# Designing a Minibinder for YbbH

The target, the putative HTH-type transcriptional regulator YbbH from Coprobacillaceae: MNLIDLLNDSKQFNETQNIICQYILNHSEDVVKMSARALAKETYTNASTIIRFVQKIGYENYNDFKIHLVHDLKEYQAADIKITEKEKSISIVDKISELEKNVIEKTKNQLSLQQIEYIAELLKKTTYIDFISSDANACIADYACHLFFLERKIANNYTTSNQQLYLTLTELKEHVVFVISRRGEDEKILKVVQELHKNKEIKIIAITGRKDSPIARYCDEILSAIHIGSFVELRDMIFQVSAQYIINCLFSLLFTDDYQSIVQFNDEYEKIYLK

The starting binder, 94 residues long: SYIKFSMTDEDEGKEVHLQQIDGDLYLDVIDLDDEDEPSDIYVFSNMDELFDFLKSGKVKGLGKFALAVAQIAKDGDYEQETDDDGNTTIRKIN

Here is the predicted structure of the unmutated complex.
């Protein structure tokens, strides 16, 4: 779990601990430079209390906590944006343009070329592609299914727990299964992926923002997407831009190997509908 | 594979923490004589950037740490911890 999200979960902390959480959240750029004693001073507590707090939330010591705070803040800055009440339309258009450019560039820079080439080879060998998704991620999966249809694949998006459960009970062979989960923590999807993991005749590929997530640990390949931004309300949009870019890359790798066939198919289709 | 390493150099008055998270290297250098002053955590994308930083001399007194890092790079992935007496132990992760 990202440390910033953990600190925002006020229900697991007592009153003193919540004061520490709120100070870290509001002064995070300062906190990464502070000793435990300095942080204790700012939160009206003592160094022992700070050390016990960071250990409670899963860090070996205060320095371990600081290093992870720097890492997790760096993730947040990848998609830094603020939209204010009644903001001018031109400002919003400009901000969204810059946001999407930055998200795509960051997604590109963290992609492993070797990994996407390997996954593209898996996709070339199979007719059957399955997507496991829910909510907003179902839209991403439907888009992917359309692109893979153009590559003459049988691609299905399983969006309900019942459909996903039936998929685990089917003895799939030579399927490639995509799991789309922003945080990798959906309990119902985790159960489905755990069951699918037992089947060695398939490959499971996660598209997720968290490589160390519960869901990702049961996947054969993990394609990392940007999943966090400074503006919580846009995180689904940020993830969609990132995940769609990854899907576009995979499709384009298939397309380049099948170029003449796809171009001819599109030409015939257009003659029918656009004449 | 990951790197997690800390050491105390009492002669230089430094405590050093190096940790790899998602492929990036994070270096925290603590001046034991000035623990309450603000300090920076340095971030590197790979071991070559870390070595370039150590060679630059921007932070002095890291000679023993630089030798330890060179050994880590040569031998692969290690976890290392310094005990309360300032002794450093290295444990291979795999």
């Amino acid at each position: 779990m990202n440390l910033i999200d953990l600190l925002n979960d006020s229900k697991q902390f007592n009153e003193t601990q919540n004061i520490i959480c709120q100070y870290i959240l509001n002064h995070s750029e300062d906190v990464v430079k502070m000793s435990a004693r300095a942080l204790a001073k700012e939160t009206y507590t003592n160094a022992s209390t700070i050390i016990r707090f960071v250990q409670k939330i899963g860090y070996e010591n205060y320095n371990d906590f600081k290093i992870h705070l720097v890492h997790d803040l760096k993730e947040y800055q990848a998609a830094d944006i603020k939209i204010t009440e009644k903001e001018k339309s031109i400002s919003i258009v400009d901000k969204i343009s810059e946001l999407e450019k930055n998200v795509i560039e960051k997604t590109k820079n963290q992609l492993s070329l070797q990994q996407i080439e390997y996954i593209a080879e898996l996709l070339k060998k199979t007719t059957y592609i399955d997507f496991i998704s829910s909510d907003a991620n179902a839209c991403i999966a439907d888009y992917a299914c359309h692109l893979f249809f153009l590559e003459r694949k049988i691609a299905n998006n399983y969006t309900t727990s019942n459909q996903q459960l039936y998929l685990t009970l089917t003895e799939l062979k030579e399927h490639v299964v995509f799991v789309i989960s922003r945080r990798g923590e959906d309990e119902k999807i985790l159960k489905v992926v755990q069951e699918l993991h037992k089947n060695k005749e398939i490959k499971i590929i996660a598209i997720t923002g968290r490589k160390d997530s519960p869901i990702a640990r049961y996947c054969d390949e993990i394609l990392s997407a940007i999943h966090i931004g400074s503006f919580v309300e846009l995180r689904d949009m940020i993830f969609q831009v990132s995940a769609q870019y990854i899907i576009n890359c995979l499709f384009s790798l298939l397309f380049t190997d099948d170029y003449q066939s796809i171009v001819q198919f599109n030409d015939e289709y257009e003659k029918i509908y656009l004449k | 594979s990951y790197i997690k390493f800390s050491m105390t150099d009492e002669d230089e008055g430094k405590e050093v923490h190096l940790q790899q998270i998602d492929g990036d290297l994070y270096l925290d250098v603590i001046d034991l004589d000035d623990e309450d002053e603000p300090s920076d955590i340095y971030v590197f994308s790979n071991m070559d950037e870390l070595f370039d930083f150590l060679k630059s001399g921007k932070v002095k007194g890291l000679g023993k740490f630089a030798l330890a890092v060179a050994q880590i790079a040569k031998d692969g992935d290690y976890e290392q911890e310094t005990d309360d007496d300032g002794n450093t132990t290295i444990r291979k992760i795999n």

The binder lays a β-sheet against a mostly helical site, spanning target residues V32 to R37 and E60 to E75. Target I67 and V70 offer nonpolar surface, bordered by histidines and charged residues.

All structures and binding outcomes here are computed predictions, with nothing measured in an assay. Each design edits the template, the best binder so far, and is compared with it. Edits always name binder residues.

## 1. Q19M/P38K/D85N

Binder Q19, on strand 2, rests against target I67. In the binder's loops, P38 grazes target K33 and D85 has no lasting contact.

Q19M/P38K/D85N on the target: probable improvement. This becomes the template.

M19 reaches target D64 and H68 as well as I67, while K38 and N85 add little directly. Binder S39 gains a hydrogen bond to target K66, though binder D28 and D36 lose polar contacts. Methionine's flexible, nonpolar chain plausibly covers the helix better, but no edit is tested alone.

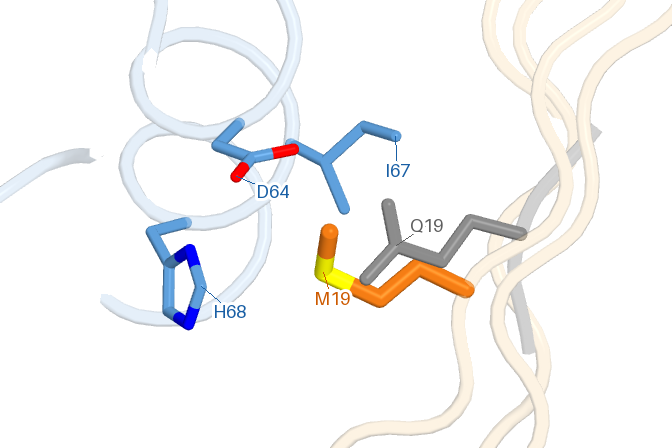
Q19M beside target D64, I67 and H68, with the old side chain gray, the new one orange and target residues blue. Throughout, dashed lines are the polar contacts of just the one model drawn; the text goes by what most predictions agree on, which may be fewer bonds.

## 2. K4R/I21L/D36I

Binder K4, on strand 1, forms salt bridges with target E60 and D64. Binder I21, on strand 2, meets target I67, H68 and H71, and loop residue D36 brushes target S35.

Consider K4R/I21L/D36I, which is predicted to worsen binding.

R4 and L21 keep the same partners, and I36 makes a backbone hydrogen bond to target S35. These contacts do not explain the decline.

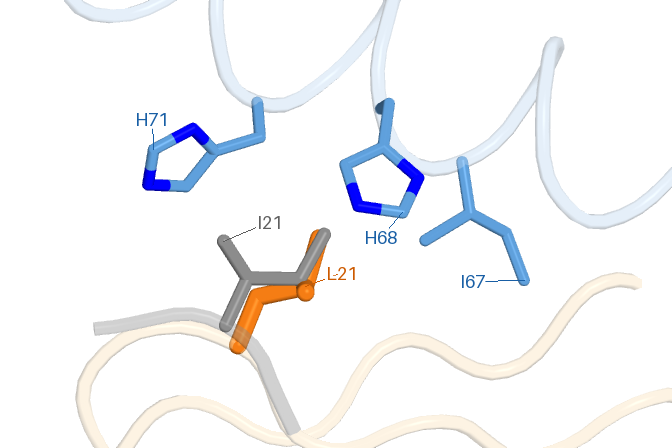
I21L beside target I67, H68 and H71.

## 3. H17F/M19V/V43T

Binder H17, on strand 2, touches target N63, and M19 spans target D64, I67 and H68. Binder V43, on strand 4, leans on target K74.

Relative to the template, H17F/M19V/V43T weakens the predicted association.

F17 keeps its partner, but V19 reaches only target I67, and T43 scarcely meets K74. Shortening one side chain and making another polar probably thins the packing.

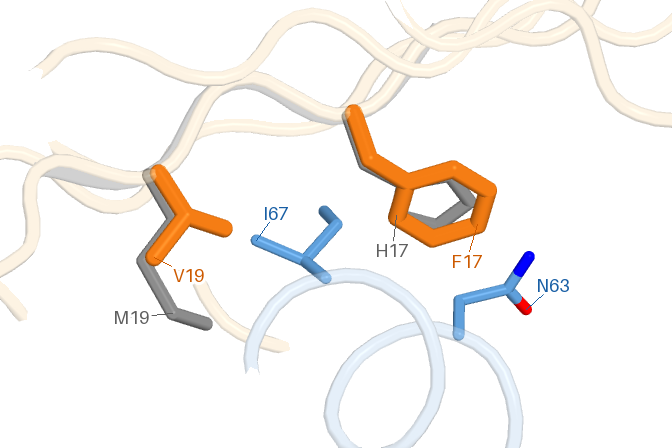
M19V and H17F near target N63 and I67, with the old binder laid onto the new pose.

## 4. Y26T/I30L/E37L

Binder Y26, on strand 3, covers target I67, V70 and H71. Binder I30 skims target N63, and E37 skims target K33, S35 and R37.

With Y26T/I30L/E37L, the binder is expected to bind much less readily.

T26 loses target H71, while both leucines remain marginal. The likeliest cost is the aromatic ring, whose broad face threonine cannot replace.

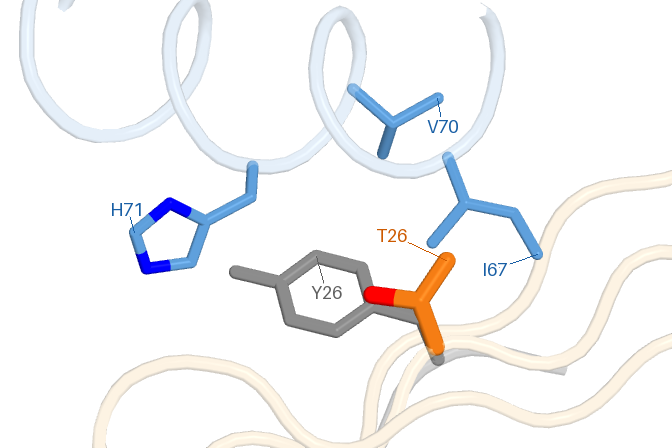
Y26T beside target I67, V70 and H71.

## 5. H17T/I21S/E37Q

Binder H17 touches target N63, I21 lies against target I67, H68 and H71, and E37 sits at the fringe.

Carrying H17T/I21S/E37Q, the binder is severely impaired in predicted binding.

No reliable pose emerges, so new contacts cannot be read. Small, polar serine may strip needed nonpolar surface from position 21.

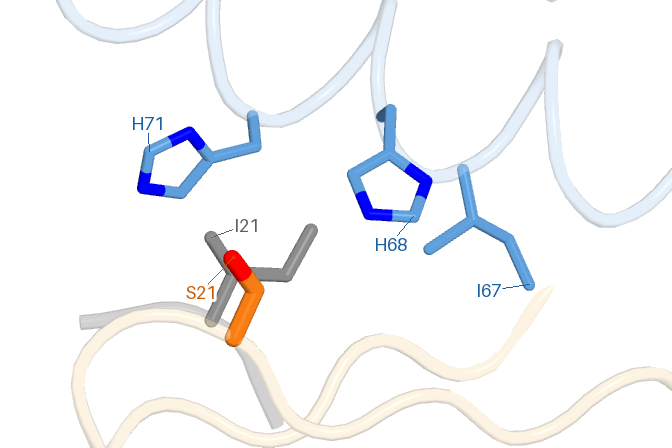
I21S with target I67, H68 and H71.

## 6. K38Q/S39R/I41M

Binder K38 grazes target K33. On strand 4, S39 pairs backbone to backbone with target K33 and hydrogen-bonds to K66, while I41 touches target V70.

When K38Q/S39R/I41M is applied, contact with the target should weaken sharply.

Q38 settles against target K33 and M41 adds K66 and I67, but R39 loses both hydrogen bonds. A bulky cation between two target lysines probably disturbs the backbone pairing.

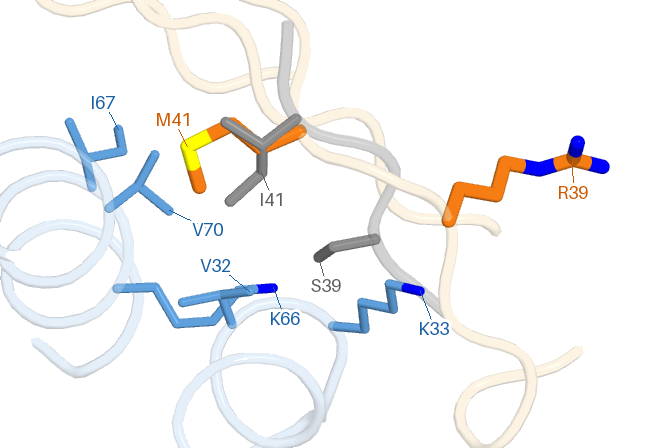
I41M and S39R among target V32, K33, K66, I67 and V70.

## 7. D28L/D40E/G86N

Binder D28, on strand 3, forms a salt bridge with target K66 and touches I67. Binder D40, on strand 4, and G86, on strand 6, have no persistent partners.

D28L/D40E/G86N on the target: probable improvement. This is the new template.

L28 gives up the salt bridge and nestles against target N63, K66 and I67. E40 forms a salt bridge with target K33, binder S39 gains a hydrogen bond to the target V32 backbone, and N86 stays out of contact. Leucine may suit the nonpolar surroundings of target I67, and glutamate's extra length may help it reach K33. Their shares cannot be separated.

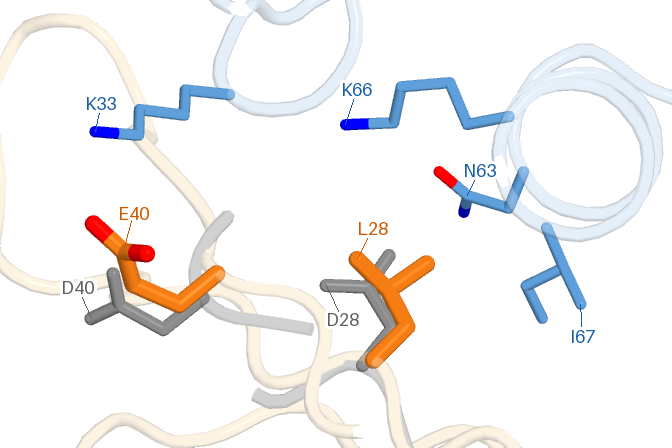
D28L and D40E with target K33, N63, K66 and I67.

## 8. H17T/M19H/Y26T

Binder H17 meets target N63, and M19 meets target D64, I67 and H68. Binder Y26 covers target I67, V70 and H71, now also hydrogen-bonding to H71.

Consider H17T/M19H/Y26T, which is predicted to worsen binding greatly.

T17 and T26 touch only target I67. H19 hydrogen-bonds to target D64 but loses H68, and salt bridges from binder K4 to target D64 and binder E40 to target K33 disappear. The new hydrogen bond apparently cannot repay these losses.

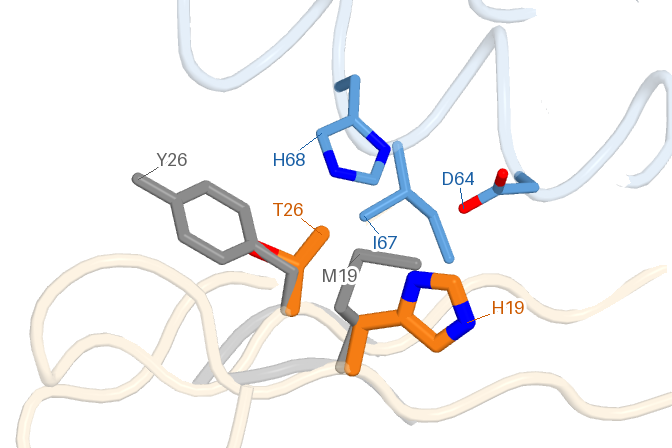
M19H and Y26T near target D64, I67 and H68, with the old binder laid onto the new pose.

## 9. I21V/K38R/I41T

Binder I21 now rests on target H68 and H71, K38 brushes target K33, and I41 contacts target K66, I67 and V70.

Relative to the template, I21V/K38R/I41T leaves the predicted association about the same. The edits are not carried forward.

V21 keeps both histidines, T41 retains only target V70, and R38 forms a salt bridge with target D30. Smaller β-branched residues seem tolerable here, although the new salt bridge could mask a loss.

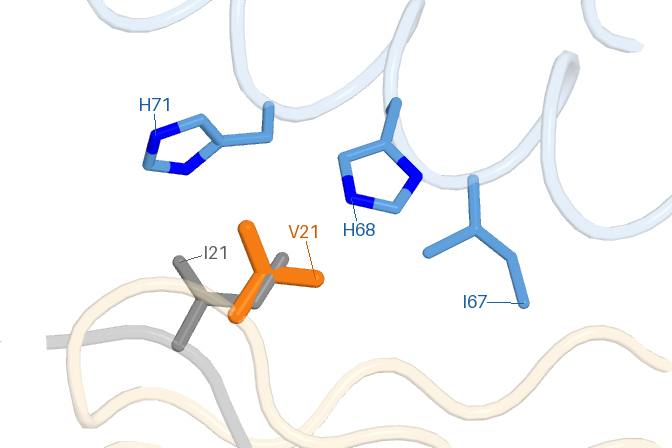
I21V near target I67, H68 and H71, with the old binder laid onto the new pose.

## 10. I21Y/D22N/S39Q

Binder I21 touches target H68 and H71, and loop residue D22 sits near the like charge of target E75. Binder S39 hydrogen-bonds to target V32, K33 and K66.

With I21Y/D22N/S39Q, the binder is expected to bind far less readily.

Y21 keeps both histidines. N22 removes the like charge, touches target H71 and bonds to the target K211 backbone. However, Q39 loses the bonds to target V32 and K33, suggesting again that larger residues obstruct backbone pairing.

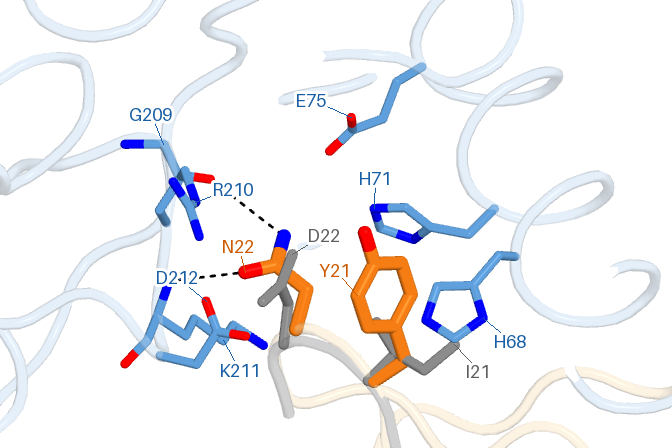
D22N and I21Y near target H68, H71, E75 and K211, with the old binder laid onto the new pose.

## 11. I21Q/D22Y/D36E

Binder I21 lies against target H68 and H71, D22 is near target E75, and D36 makes a backbone hydrogen bond to target S35.

Carrying I21Q/D22Y/D36E, the binder is greatly impaired in modelled binding.

Its placement is too uncertain to assign contacts. As in design 5, a polar residue at position 21 is a suspect, though bulky Y22 could also interfere.

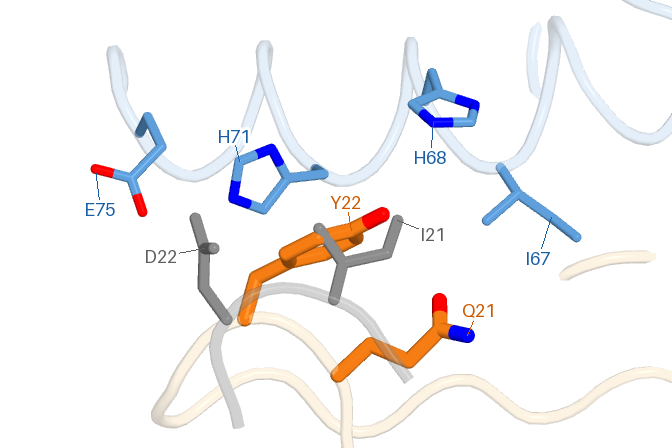
D22Y and I21Q with target I67, H68, H71 and E75.

## 12. Y26K/E37D/I41L

Binder Y26 covers target I67, V70 and H71, E37 skims target S35, and I41 meets target K66, I67 and V70.

When Y26K/E37D/I41L is applied, contact with the target should weaken drastically.

The model finds no dependable arrangement. Lysine replaces a ring with a charge over nonpolar surface, a plausible cause given that both Y26T designs also fare badly.

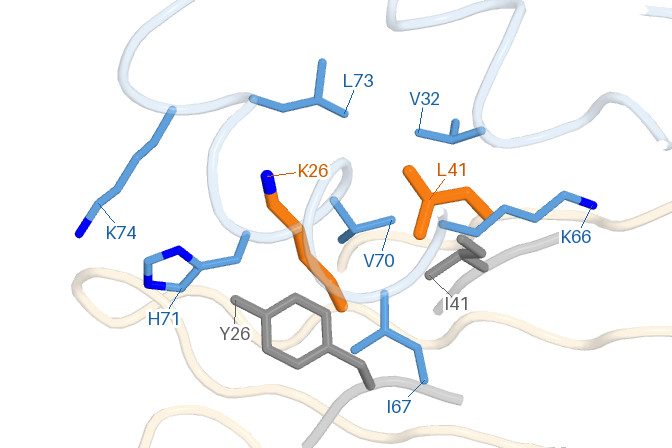
I41L and Y26K near target K66, I67, V70 and H71.

## 13. K4R/H17Q/E35R

Binder K4 pairs with target E60 and D64, H17 touches target N63, and loop residue E35 grazes target R37.

K4R/H17Q/E35R on the target: probable impairment.

R4 preserves the salt bridges, and R35 stays peripheral. Q17 trades target N63 for I67 and a hydrogen bond to D64, while binder L28 loses target K66. That rearrangement may be costly, but the cause is unclear.

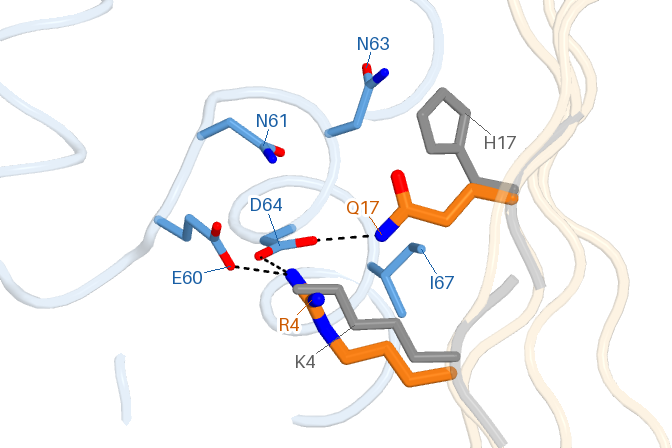
K4R and H17Q near target E60, N63, D64 and I67, with the old binder laid onto the new pose.

## 14. M19W/E37L/E40A

Binder M19 spans target D64, I67 and H68, E37 brushes target S35, and E40 forms a salt bridge with target K33.

Consider M19W/E37L/E40A, which the model expects to worsen binding.

W19 and L37 keep the same partners, but A40 loses target K33 and binder H17 leaves target N63. The missing salt bridge is a likely cost, and tryptophan's bulk may displace its neighbor.

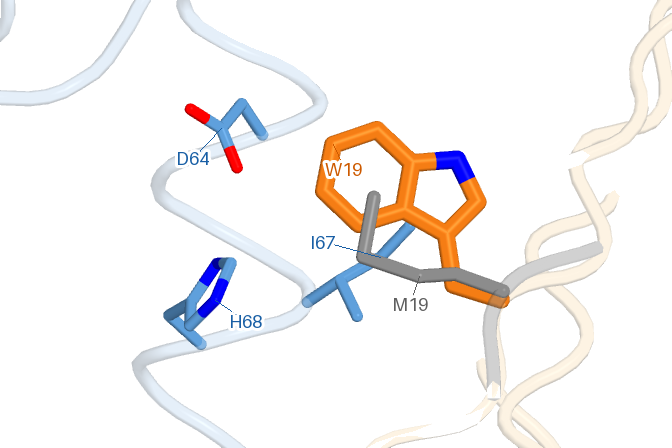
M19W beside target D64, I67 and H68, with the old binder laid onto the new pose.

## 15. D36R/S39N/I41Y

Binder D36 makes a backbone bond to target S35, and S39 bonds to target V32, K33 and K66. Binder I41 touches target K66, I67 and V70.

Relative to the template, D36R/S39N/I41Y greatly weakens the predicted association.

R36 loses contact. Y41 hydrogen-bonds to the target V32 backbone, but N39 loses its bonds to V32 and K33, and binder E40 loses its salt bridge. Added bulk probably unsettles the edge of the sheet.

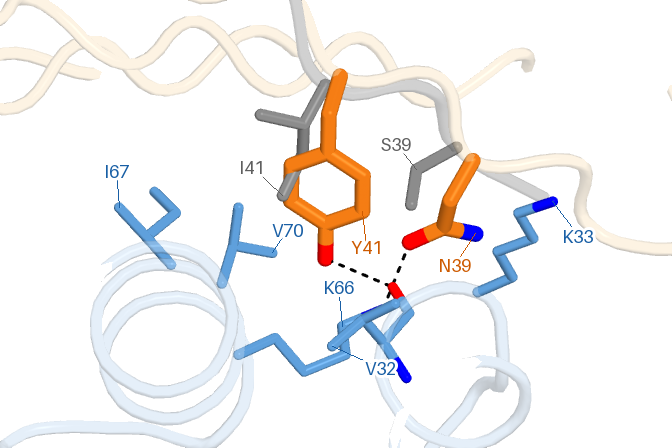
I41Y and S39N near target V32, K33, K66, I67 and V70, with the old binder laid onto the new pose.

## 16. L28V/E40Q/V43F

Binder L28 contacts target N63, K66 and I67, E40 pairs with target K33, and V43 leans on target K74.

With L28V/E40Q/V43F, the binder is predicted to bind much less readily.

F43 keeps its partner, V28 reaches only target I67, and Q40 loses K33. Glutamine has glutamate's length without its charge, so charge likely matters at position 40, as reach may at 28.

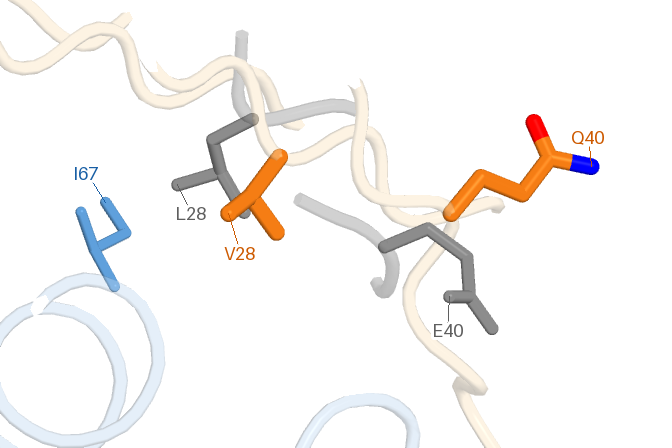
L28V and E40Q with target I67, with the old binder laid onto the new pose.

## 17. K4G/L28E/I41T

Binder K4 pairs with target E60 and D64. Binder L28 and I41 share target K66 and I67, and touch N63 and V70 respectively.

Carrying K4G/L28E/I41T, the binder is severely impaired in predicted binding.

No trustworthy pose results. Since design 9 tolerates I41T, suspicion falls on removing the lysine or returning an acid to position 28.

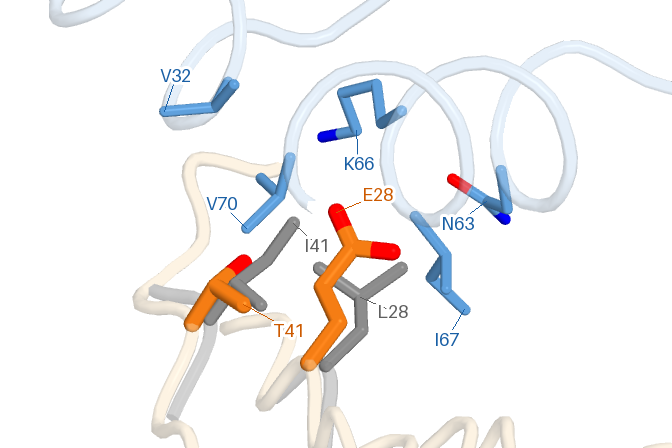
L28E and I41T near target N63, K66, I67 and V70, with the variant laid onto the earlier design's pose.

## What the target favors

The best binder is design 7, carrying Q19M/D28L/P38K/D40E/D85N/G86N: SYIKFSMTDEDEGKEVHLMQIDGDLYLLVIDLDDEDEKSEIYVFSNMDELFDFLKSGKVKGLGKFALAVAQIAKDGDYEQETDDNNNTTIRKIN

It is predicted to bind far better than the start, with a confidently modelled interface.

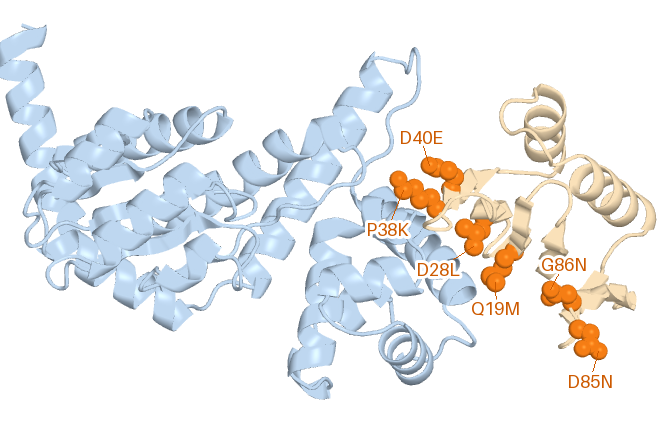
The final complex, with the target pale blue, the binder pale orange and side chains that differ from the start as orange spheres.

Because edits come in groups, preferences at single positions are inferences. The predictions favor nonpolar cover over the target helix from N63 to H71: binder methionine at 19, leucine at 28, tyrosine at 26 and a compact β-branched residue at 21. Isoleucine at 41 extends this cover, with threonine apparently tolerated.

Around that core, they favor a small serine at binder position 39, pairing with the target backbone, and glutamate at 40, facing target K33. Binder K4 complements target E60 and D64, H17 meets target N63, and D24 and V43 engage target K74.

The predictions discourage removing the ring at binder position 26, enlarging 39, placing polar residues at 21, shortening or charging 28, and neutralizing 40. Extra bulk at 19 or 41 brings no evident benefit.